Designing a minibinder for a winged helix-turn-helix regulator

How can a small protein cover greasy side chains without stranding the charged groups beside them away from water? That is the problem posed by this mostly helical site on a winged helix-turn-helix transcriptional regulator from Eubacteriales. All structures and binding outcomes here are predictions, with no measurements behind them.

Target sequence: MSKRKIKQHVDFFSEKWKTLERLSEAYAKAAGLTPMSLNVLGILYEHTQGCTQKLICKQSQYNKQSVNMIIKSFWRQGLVELSEMKEDRRNKQVKLSEKGQKYADCVIGSLWKCENDALEKITPEQQEALIIFLDIYEECFRNEIVALTKIMNAEASTNA

Starting binder, with 63 residues in three helices: MTNDDYRAERQRRRPIFERLLAEAKRTGSEIAIAKVLAHIFLAPFSLAATLKAELDAYLRSRQ

In silico complex, binder last:
């Protein structure tokens, strides 16, 4: 494979990831959600017994203000129930309400099905090729670093 | 496959990701980071996107 084709393959992967992001944003819009609120809804749907706002911030990587605004919007719509932990008033517990669960079953459940159906169309051989690639890369890189470290240690001993 | 099945699989994958990311943070190793990326690429996209966001946040923080 030429140097130009290797660069084209790297750019190709980057563009495919961006295409997936755009598809997810279009799905959010079709569901009447922002991309951020779709993501937060998905986190809530994953945690049926509820989760903390801190966990939502961690998994989404959105700041506290943005997450709070999204949770407040869901609360106003009757989609979530809120509670405060007495030991940490800043760390609110958030759980989908009965209405919120039914809404998320439709919106998030359909999304999860589509994603998993798409993955199921990828053959075991295709998935194995990715695993083999990563295994080979790890082994080769480890061998290069080990060899370099031996050279560096030998040079340090000679100079001591 | 039900939504409960999909939820269980996501919950199974998150601790694995957290352990791999913690190893990457502890060592700073490019190999450990590559293992995290492999886990991301083999996940359903909405899960992969959240995991990639966590990895990207770490990568930005270490410079």
């Amino acid at each position: 494979m030429s140097k130009r084709k290797i660069k084209q393959h790297v750019d190709f992967f980057s563009e495919k990831w961006k295409t997936l992001e755009r598809l997810s944003e279009a799905y959010a819009k079709a569901a009447g959600l922002t991309p951020m609120s779709l993501n937060v809804l998905g986190i809530l749907y994953e945690h049926t017994q509820g989760c903390t706002q801190k966990l939502i911030c961690k998994q989404s990587q959105y700041n506290k203000q943005s997450v709070n605004m999204i949770i407040k919007s869901f609360w106003r719509q009757g989609l979530v129930e809120l509670s405060e932990m007495k030991e940490d008033r800043r760390n609110k517990q958030v759980k989908l309400s009965e209405k919120g669960q039914k809404y998320a079953d439709c919106v998030i459940g359909s999304l999860w099905k589509c994603e998993n159906d798409a993955l199921e169309k990828i053959t075991p051989e295709q998935q194995e090729a990715l695993i083999i690639f990563l295994d080979i890369y790890e082994e080769c890189f480890r061998n290069e670093i080990v060899a370099l470290t031996k050279i560096m240690n030998a040079e340090a001993s000679t100079n001591a | 496959m039900t939504n409960d099945d999909y939820r269980a699989e996501r919950q199974r994958r998150r601790p694995i990701f957290e352990r791999l990311l913690a190893e990457a943070k502890r060592t700073g190793s490019e190999i450990a980071i590559a293992k995290v990326l492999a886990h991301i690429f083999l996940a359903p996209f909405s899960l992969a996107a959240t995991l990639k966001a966590e990895l990207d946040a770490y990568l930005r923080s270490r410079q």

Every mutation is made in the binder, and each mutant is compared with the baseline, the best design so far.

1. Q: What happens with Leu42Tyr in helix 2 plus Phe45Arg and Thr50His in helix 3? A: Predicted affinity decreases sharply, and no reliable pose emerges. In the baseline, Leu42 rests on target Leu130 and Ile131, Phe45 covers target Trp17 and Leu20, and Thr50 makes little contact. Disrupted hydrophobic packing is a plausible cause.

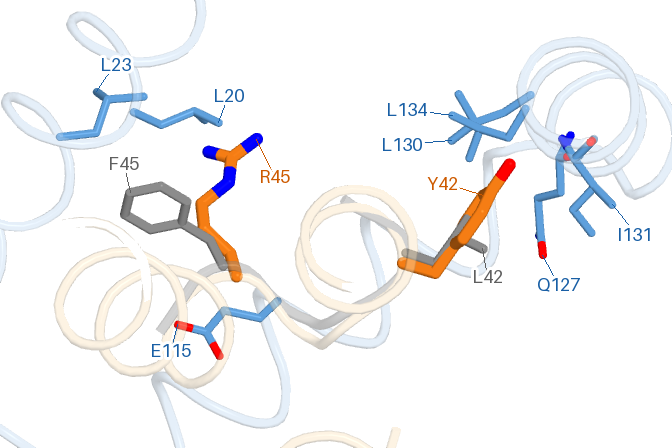
Phe45Arg and Leu42Tyr overlaid on the baseline pose near target Leu20, Leu130 and Ile131, with old side chains gray, new ones orange and target residues blue. Here and below, any dashes link polar atoms that lie close in one sampled model; some don't hold up in repeat predictions, and the text doesn't count them.

2. Q: How about Arg10Lys in helix 1 with Lys35Gln and Phe41Val in helix 2? A: The mutant comes out far behind in the prediction, its placement uncertain. Arg10 and Lys35 normally form salt bridges with target Glu46 and Glu138 respectively, while Phe41 meets target Trp17. Charge pairing and packing may both suffer.

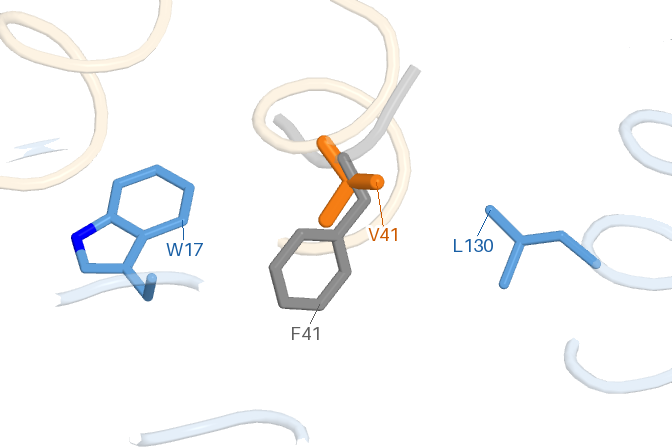
Phe41Val overlaid on the baseline pose, with target Trp17 and Leu130.

3. Q: What does Glu9Asp do in helix 1? A: Predicted affinity increases, and this becomes the baseline. Neither side chain touches the target steadily, so the contacts do not explain the gain.

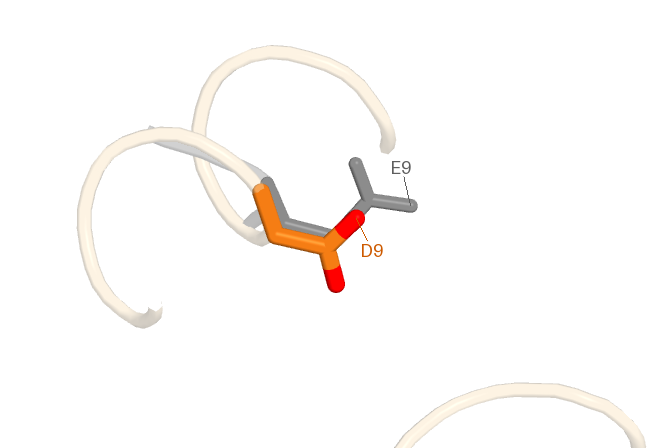
Glu9Asp, with no target residue near enough to draw.

4. Q: What follows from Asn3Met in helix 1, Pro44Leu in the loop and Ala53Leu in helix 3? A: Predicted affinity decreases greatly, with no dependable pose. Methionine cannot reproduce Asn3's hydrogen bond to target Tyr45. Pro44 lies against target Glu115 and Leu119, and Ala53 against target Gln61, so the leucines might loosen the loop or crowd the interface.

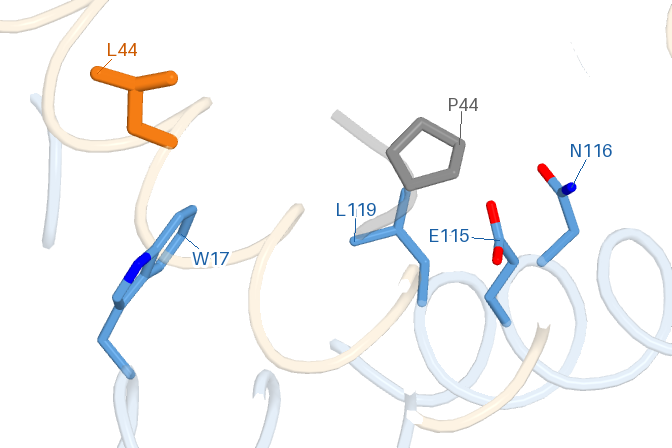
Pro44Leu overlaid on the baseline pose, near target Glu115 and Leu119.

5. Q: Suppose we combine Tyr6Phe in helix 1 with Phe45Pro and Thr50Ser? A: This lands far behind in the prediction. Position 6 keeps its packing against target Trp112, Lys113 and Asn116, and position 50 still makes little contact. Pro45, however, gives up target Trp17, Leu20 and Glu21 for Glu115, the likeliest source of the loss.

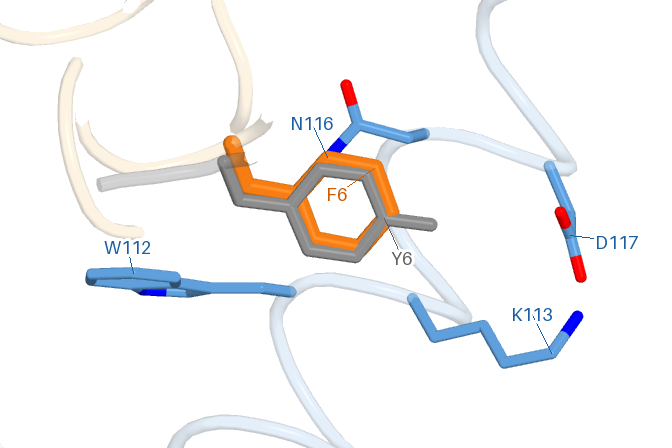
Tyr6Phe beside target Trp112, Lys113 and Asn116.

6. Q: And Arg10Glu with the helix 2 mutations Ile31Leu and Leu42Arg? A: Predicted affinity decreases steeply, and the binder cannot be placed with confidence. Glu10 would put a negative charge beside target Glu46, and Arg42 a positive one beside nonpolar target Leu130. Either could hurt, as could reshaping position 31 against target Glu138.

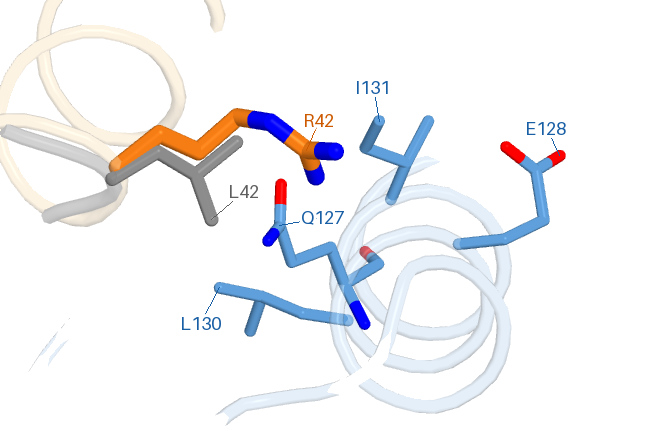
Leu42Arg overlaid on the baseline pose, near target Gln127, Leu130 and Ile131.

7. Q: How does Glu54Tyr in helix 3 fare? A: It comes out behind in the prediction. A salt bridge to target Lys58 gives way to packing against target Gln61, which binder Ala57 stops touching. The ring apparently cannot repay the lost charge pair.

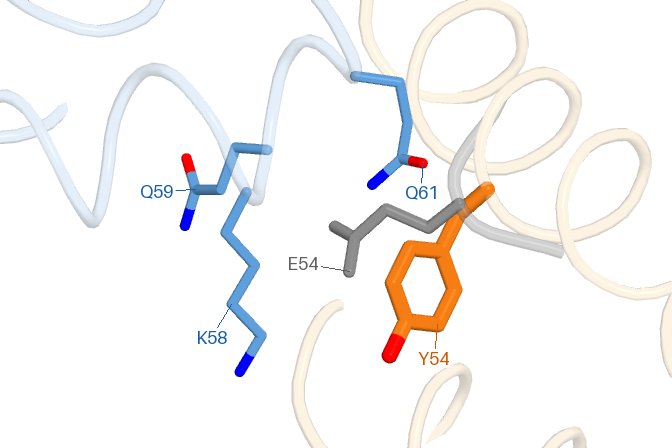
Glu54Tyr with target Lys58, Gln59 and Gln61.

8. Q: What about Ala48Arg, also in helix 3? A: Predicted affinity decreases sharply, leaving no trustworthy pose. Alanine's methyl group sits against target Trp17, where a long, charged side chain probably does not fit.

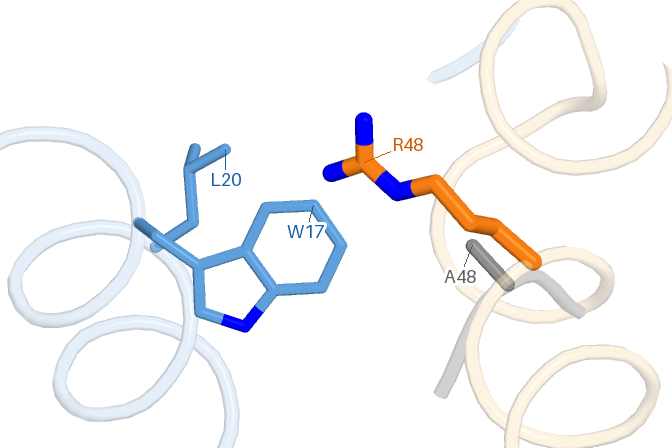
Ala48Arg beside target Trp17 and Leu20.

9. Q: Where do Arg7Lys in helix 1, Phe45Glu and Thr50Ile take us? A: Far behind in the prediction, with the pose unresolved. Arg7 ordinarily hydrogen-bonds to the target backbone at Tyr45 and Glu46, which lysine's single amine may not match. Glu45 would also bring an acid to the greasy patch beside target Glu21, while Ile50 removes a hydroxyl. These effects cannot be separated.

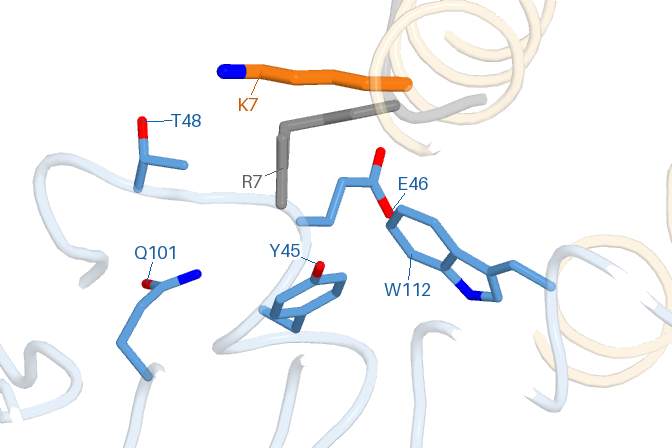
Arg7Lys overlaid on the baseline pose, near target Tyr45, Glu46 and Trp112.

10. Q: What is the effect of Tyr6Ser? A: Predicted affinity decreases. Serine still touches target Trp112 and hydrogen-bonds to Asn116, but loses tyrosine's packing against Lys113 and Asn116. Binder Arg10 also loses its salt bridge to target Glu46. A broad ring seems worth more here than the new hydrogen bond.

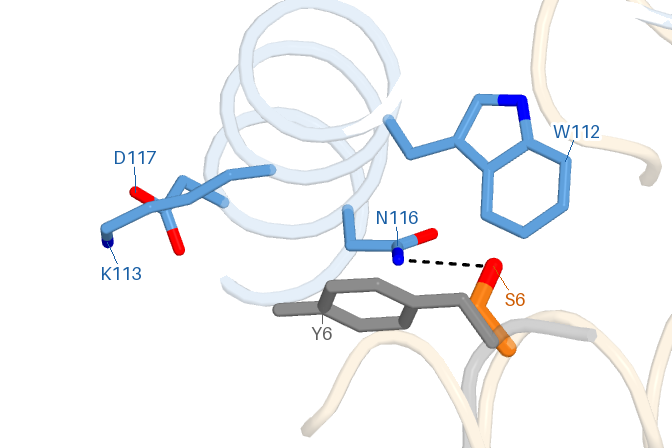
Tyr6Ser with target Trp112, Lys113 and Asn116.

11. Q: And Thr50Asn? A: Predicted affinity increases, so Asn50 joins Asp9 in the baseline. Threonine only grazes target Asn39 and Gln59, whereas asparagine hydrogen-bonds to the first and packs against the second. Its amide's longer reach probably outweighs the lost contact between binder Ala57 and target Gln61.

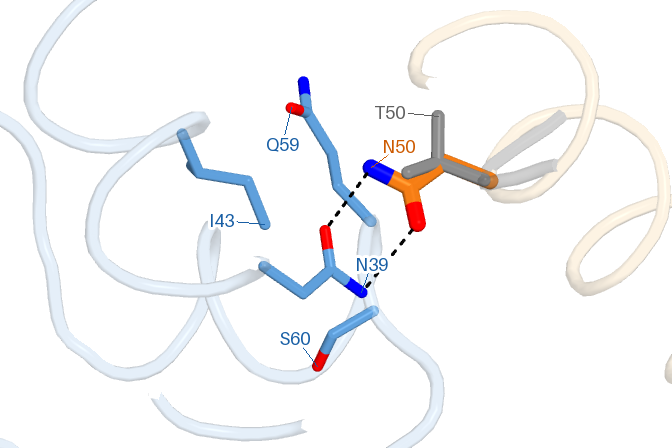
Thr50Asn near target Asn39 and Gln59.

12. Q: How does Ala48Met compare? A: It falls far behind in the prediction. Methionine presses against target Trp17, which alanine only brushes in this baseline, and new contacts appear elsewhere. These contacts do not explain the loss, but together with Ala48Arg it suggests limited room.

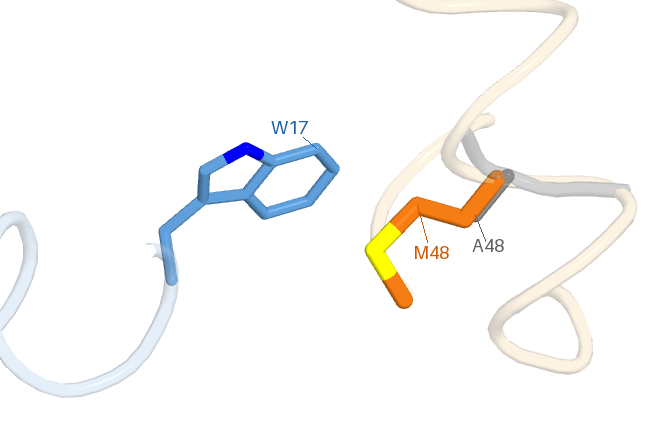
Ala48Met beside target Trp17.

13. Q: What if Arg7Pro and Arg14Glu in helix 1 accompany Phe45Tyr? A: Predicted affinity decreases greatly, and no convincing pose remains. Proline removes Arg7's bond to the backbone of target Tyr45 and may distort the helix. Tyr45 in the binder adds a hydroxyl near target Trp17 and Leu20. Glu14 might relieve repulsion from target Lys58, but any benefit is hidden.

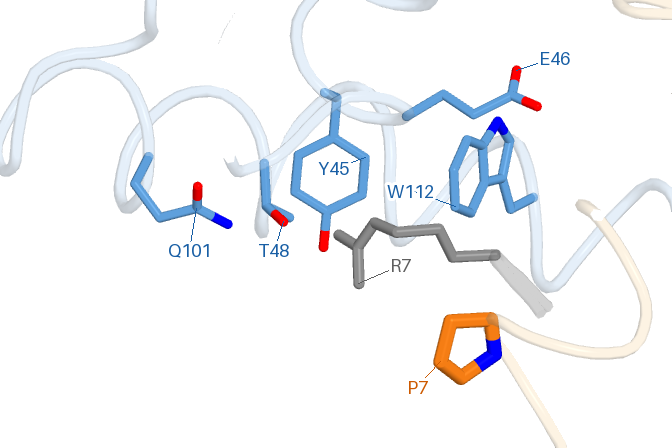
Arg7Pro overlaid on the baseline pose, near target Tyr45, Glu46 and Trp112.

14. Q: What does Phe41Met do? A: Predicted affinity stays about the same, and the baseline stands. Position 41 trades target Trp17 for Phe13 and Leu130, while binder Arg10 gains a salt bridge to target Glu115. One greasy contact seems to substitute for another.

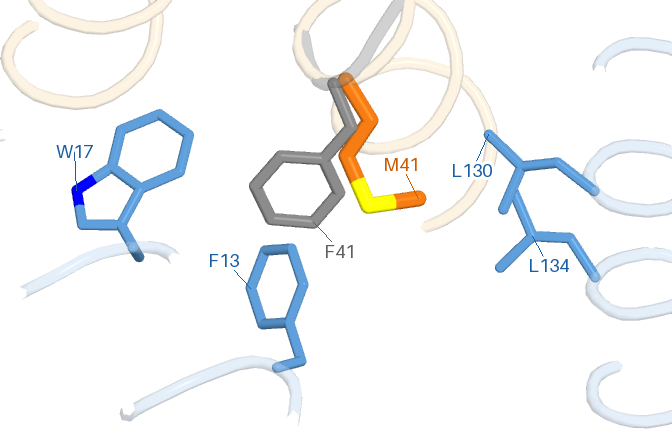
Phe41Met among target Phe13, Trp17 and Leu130.

15. Q: And Ala34Gly in helix 2? A: It comes out roughly level in the prediction and is not adopted. A faint contact with target Leu134 disappears. Binder Arg14 trades its proximity to target Lys58 for bonds to Glu46 and Gln59, without evident net benefit.

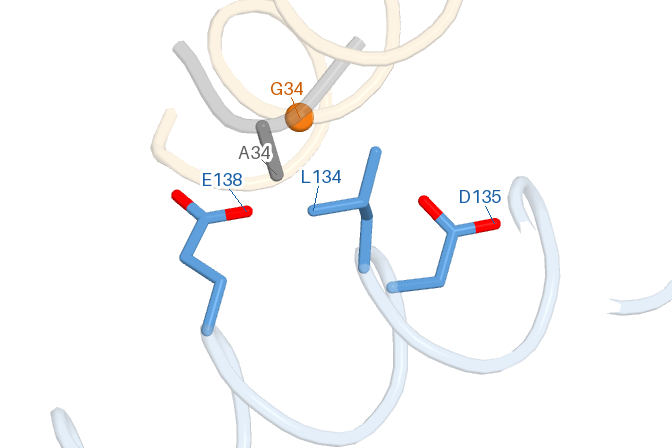
Ala34Gly near target Leu134, Asp135 and Glu138.

16. Q: What comes of Arg14Lys, Ala43Leu in the loop and Phe45Leu? A: Predicted affinity decreases steeply. Lys14 pairs with target Glu46, and position 43 still just skims target Leu119. Leu45 keeps target Trp17 and Leu20 but exchanges Glu21 and Ser24 for Glu115. The missing ring may matter, as may a lost salt bridge between binder Glu18 and target Lys58.

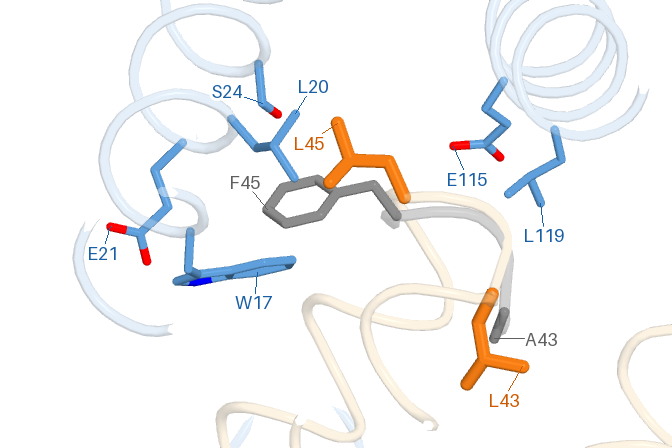
Phe45Leu and Ala43Leu with target Trp17, Leu20, Glu115 and Leu119.

17. Q: How does Glu54Tyr fare with Asn50 present? A: It comes out far behind in the prediction. Tyrosine packs against target Lys58 and Gln61 and hydrogen-bonds to the Lys58 backbone, but the salt bridge vanishes, as does binder Asn50's packing against target Gln59. Again, the negative charge appears important.

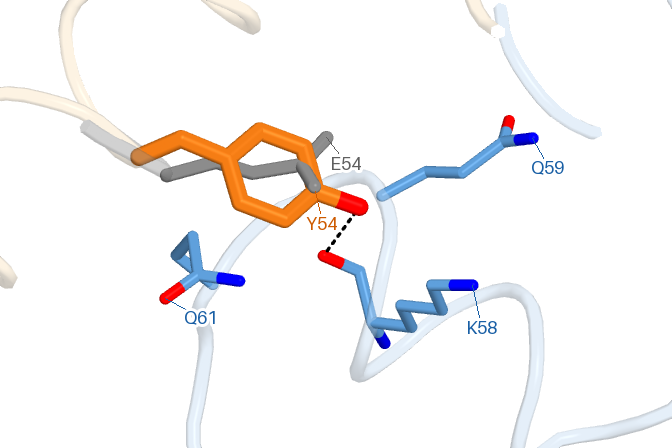
Glu54Tyr beside target Lys58, Gln59 and Gln61.

18. Q: Suppose Ala34Gly and Phe41Met are combined with Ala49Met in helix 3? A: The mutant comes out ahead in the prediction, and all three enter the baseline. Gly34 has no steady contact, Met41 touches both target Phe13 and Trp17, and Met49 grazes target Trp17, Glu21 and Ser24. Binder Arg10 gains a salt bridge to target Glu115. Since the first two mutations are about neutral alone, the gain may come from Met49 or from the combination.

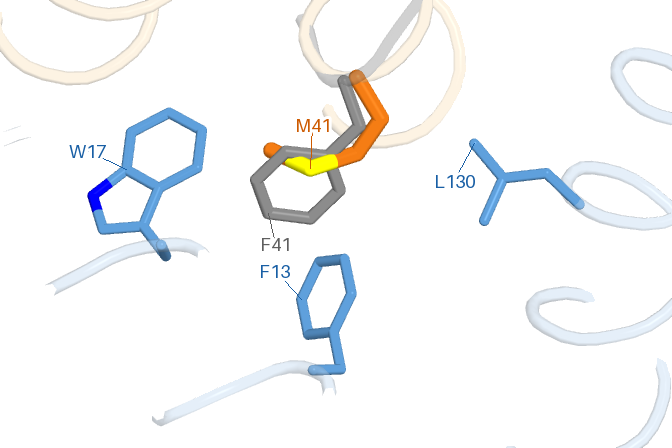
Phe41Met with target Phe13, Trp17 and Leu130.

19. Q: What does Phe45Arg do by itself? A: Predicted affinity decreases. Arginine still lies against target Trp17 and Leu20 and swaps Glu21 for Glu115, but binder Met41 loses its contact with Trp17. A flexible, charged chain probably covers this patch less well than a ring.

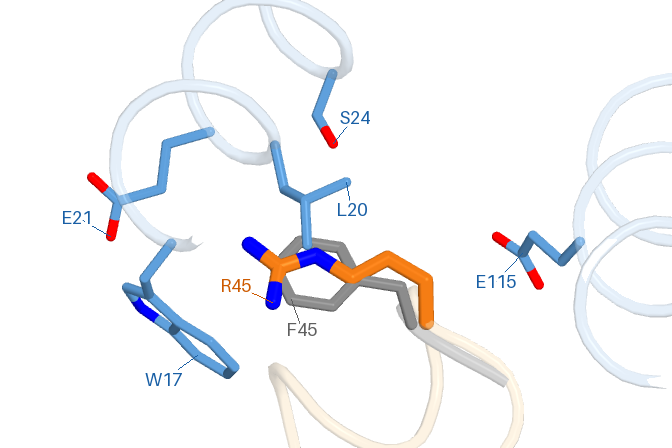
Phe45Arg near target Trp17, Leu20, Glu21 and Glu115.

The best design overall is mutant 18, which carries Glu9Asp, Ala34Gly, Phe41Met, Ala49Met and Thr50Asn and comes out far ahead of the start in the prediction.

Final sequence: MTNDDYRADRQRRRPIFERLLAEAKRTGSEIAIGKVLAHIMLAPFSLAMNLKAELDAYLRSRQ

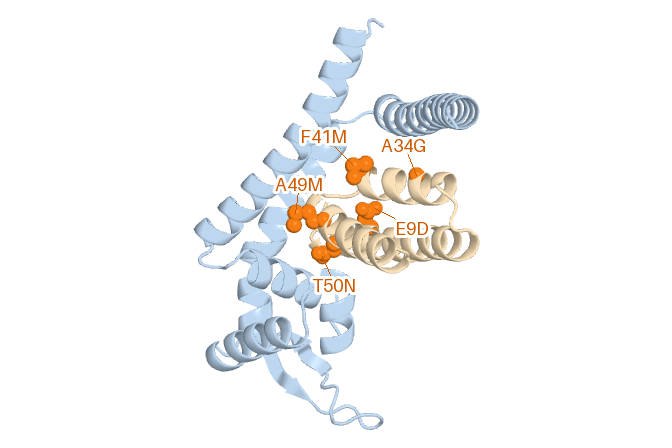
The whole final complex, with the target pale blue, the binder pale orange and side chains that differ from the start as orange spheres.

What, then, does this target want? Around its Trp17, the predictions favor hydrophobic cover from the binder: phenylalanine at 45, methionine or phenylalanine at 41, and a small alanine at 48. They also favor an aromatic ring at 6 against target Trp112, an amide at 50 reaching target Asn39, and an acid at 54 facing target Lys58. Binder Arg7 and Arg10 supply polar contacts around target Tyr45 and Glu46, and binder Leu42 and Pro44 add packing, though these four are only tested in combinations. The predictions argue against bulk at 48, charge at 45, a small residue at 6, and trading the salt bridge at 54 for extra packing.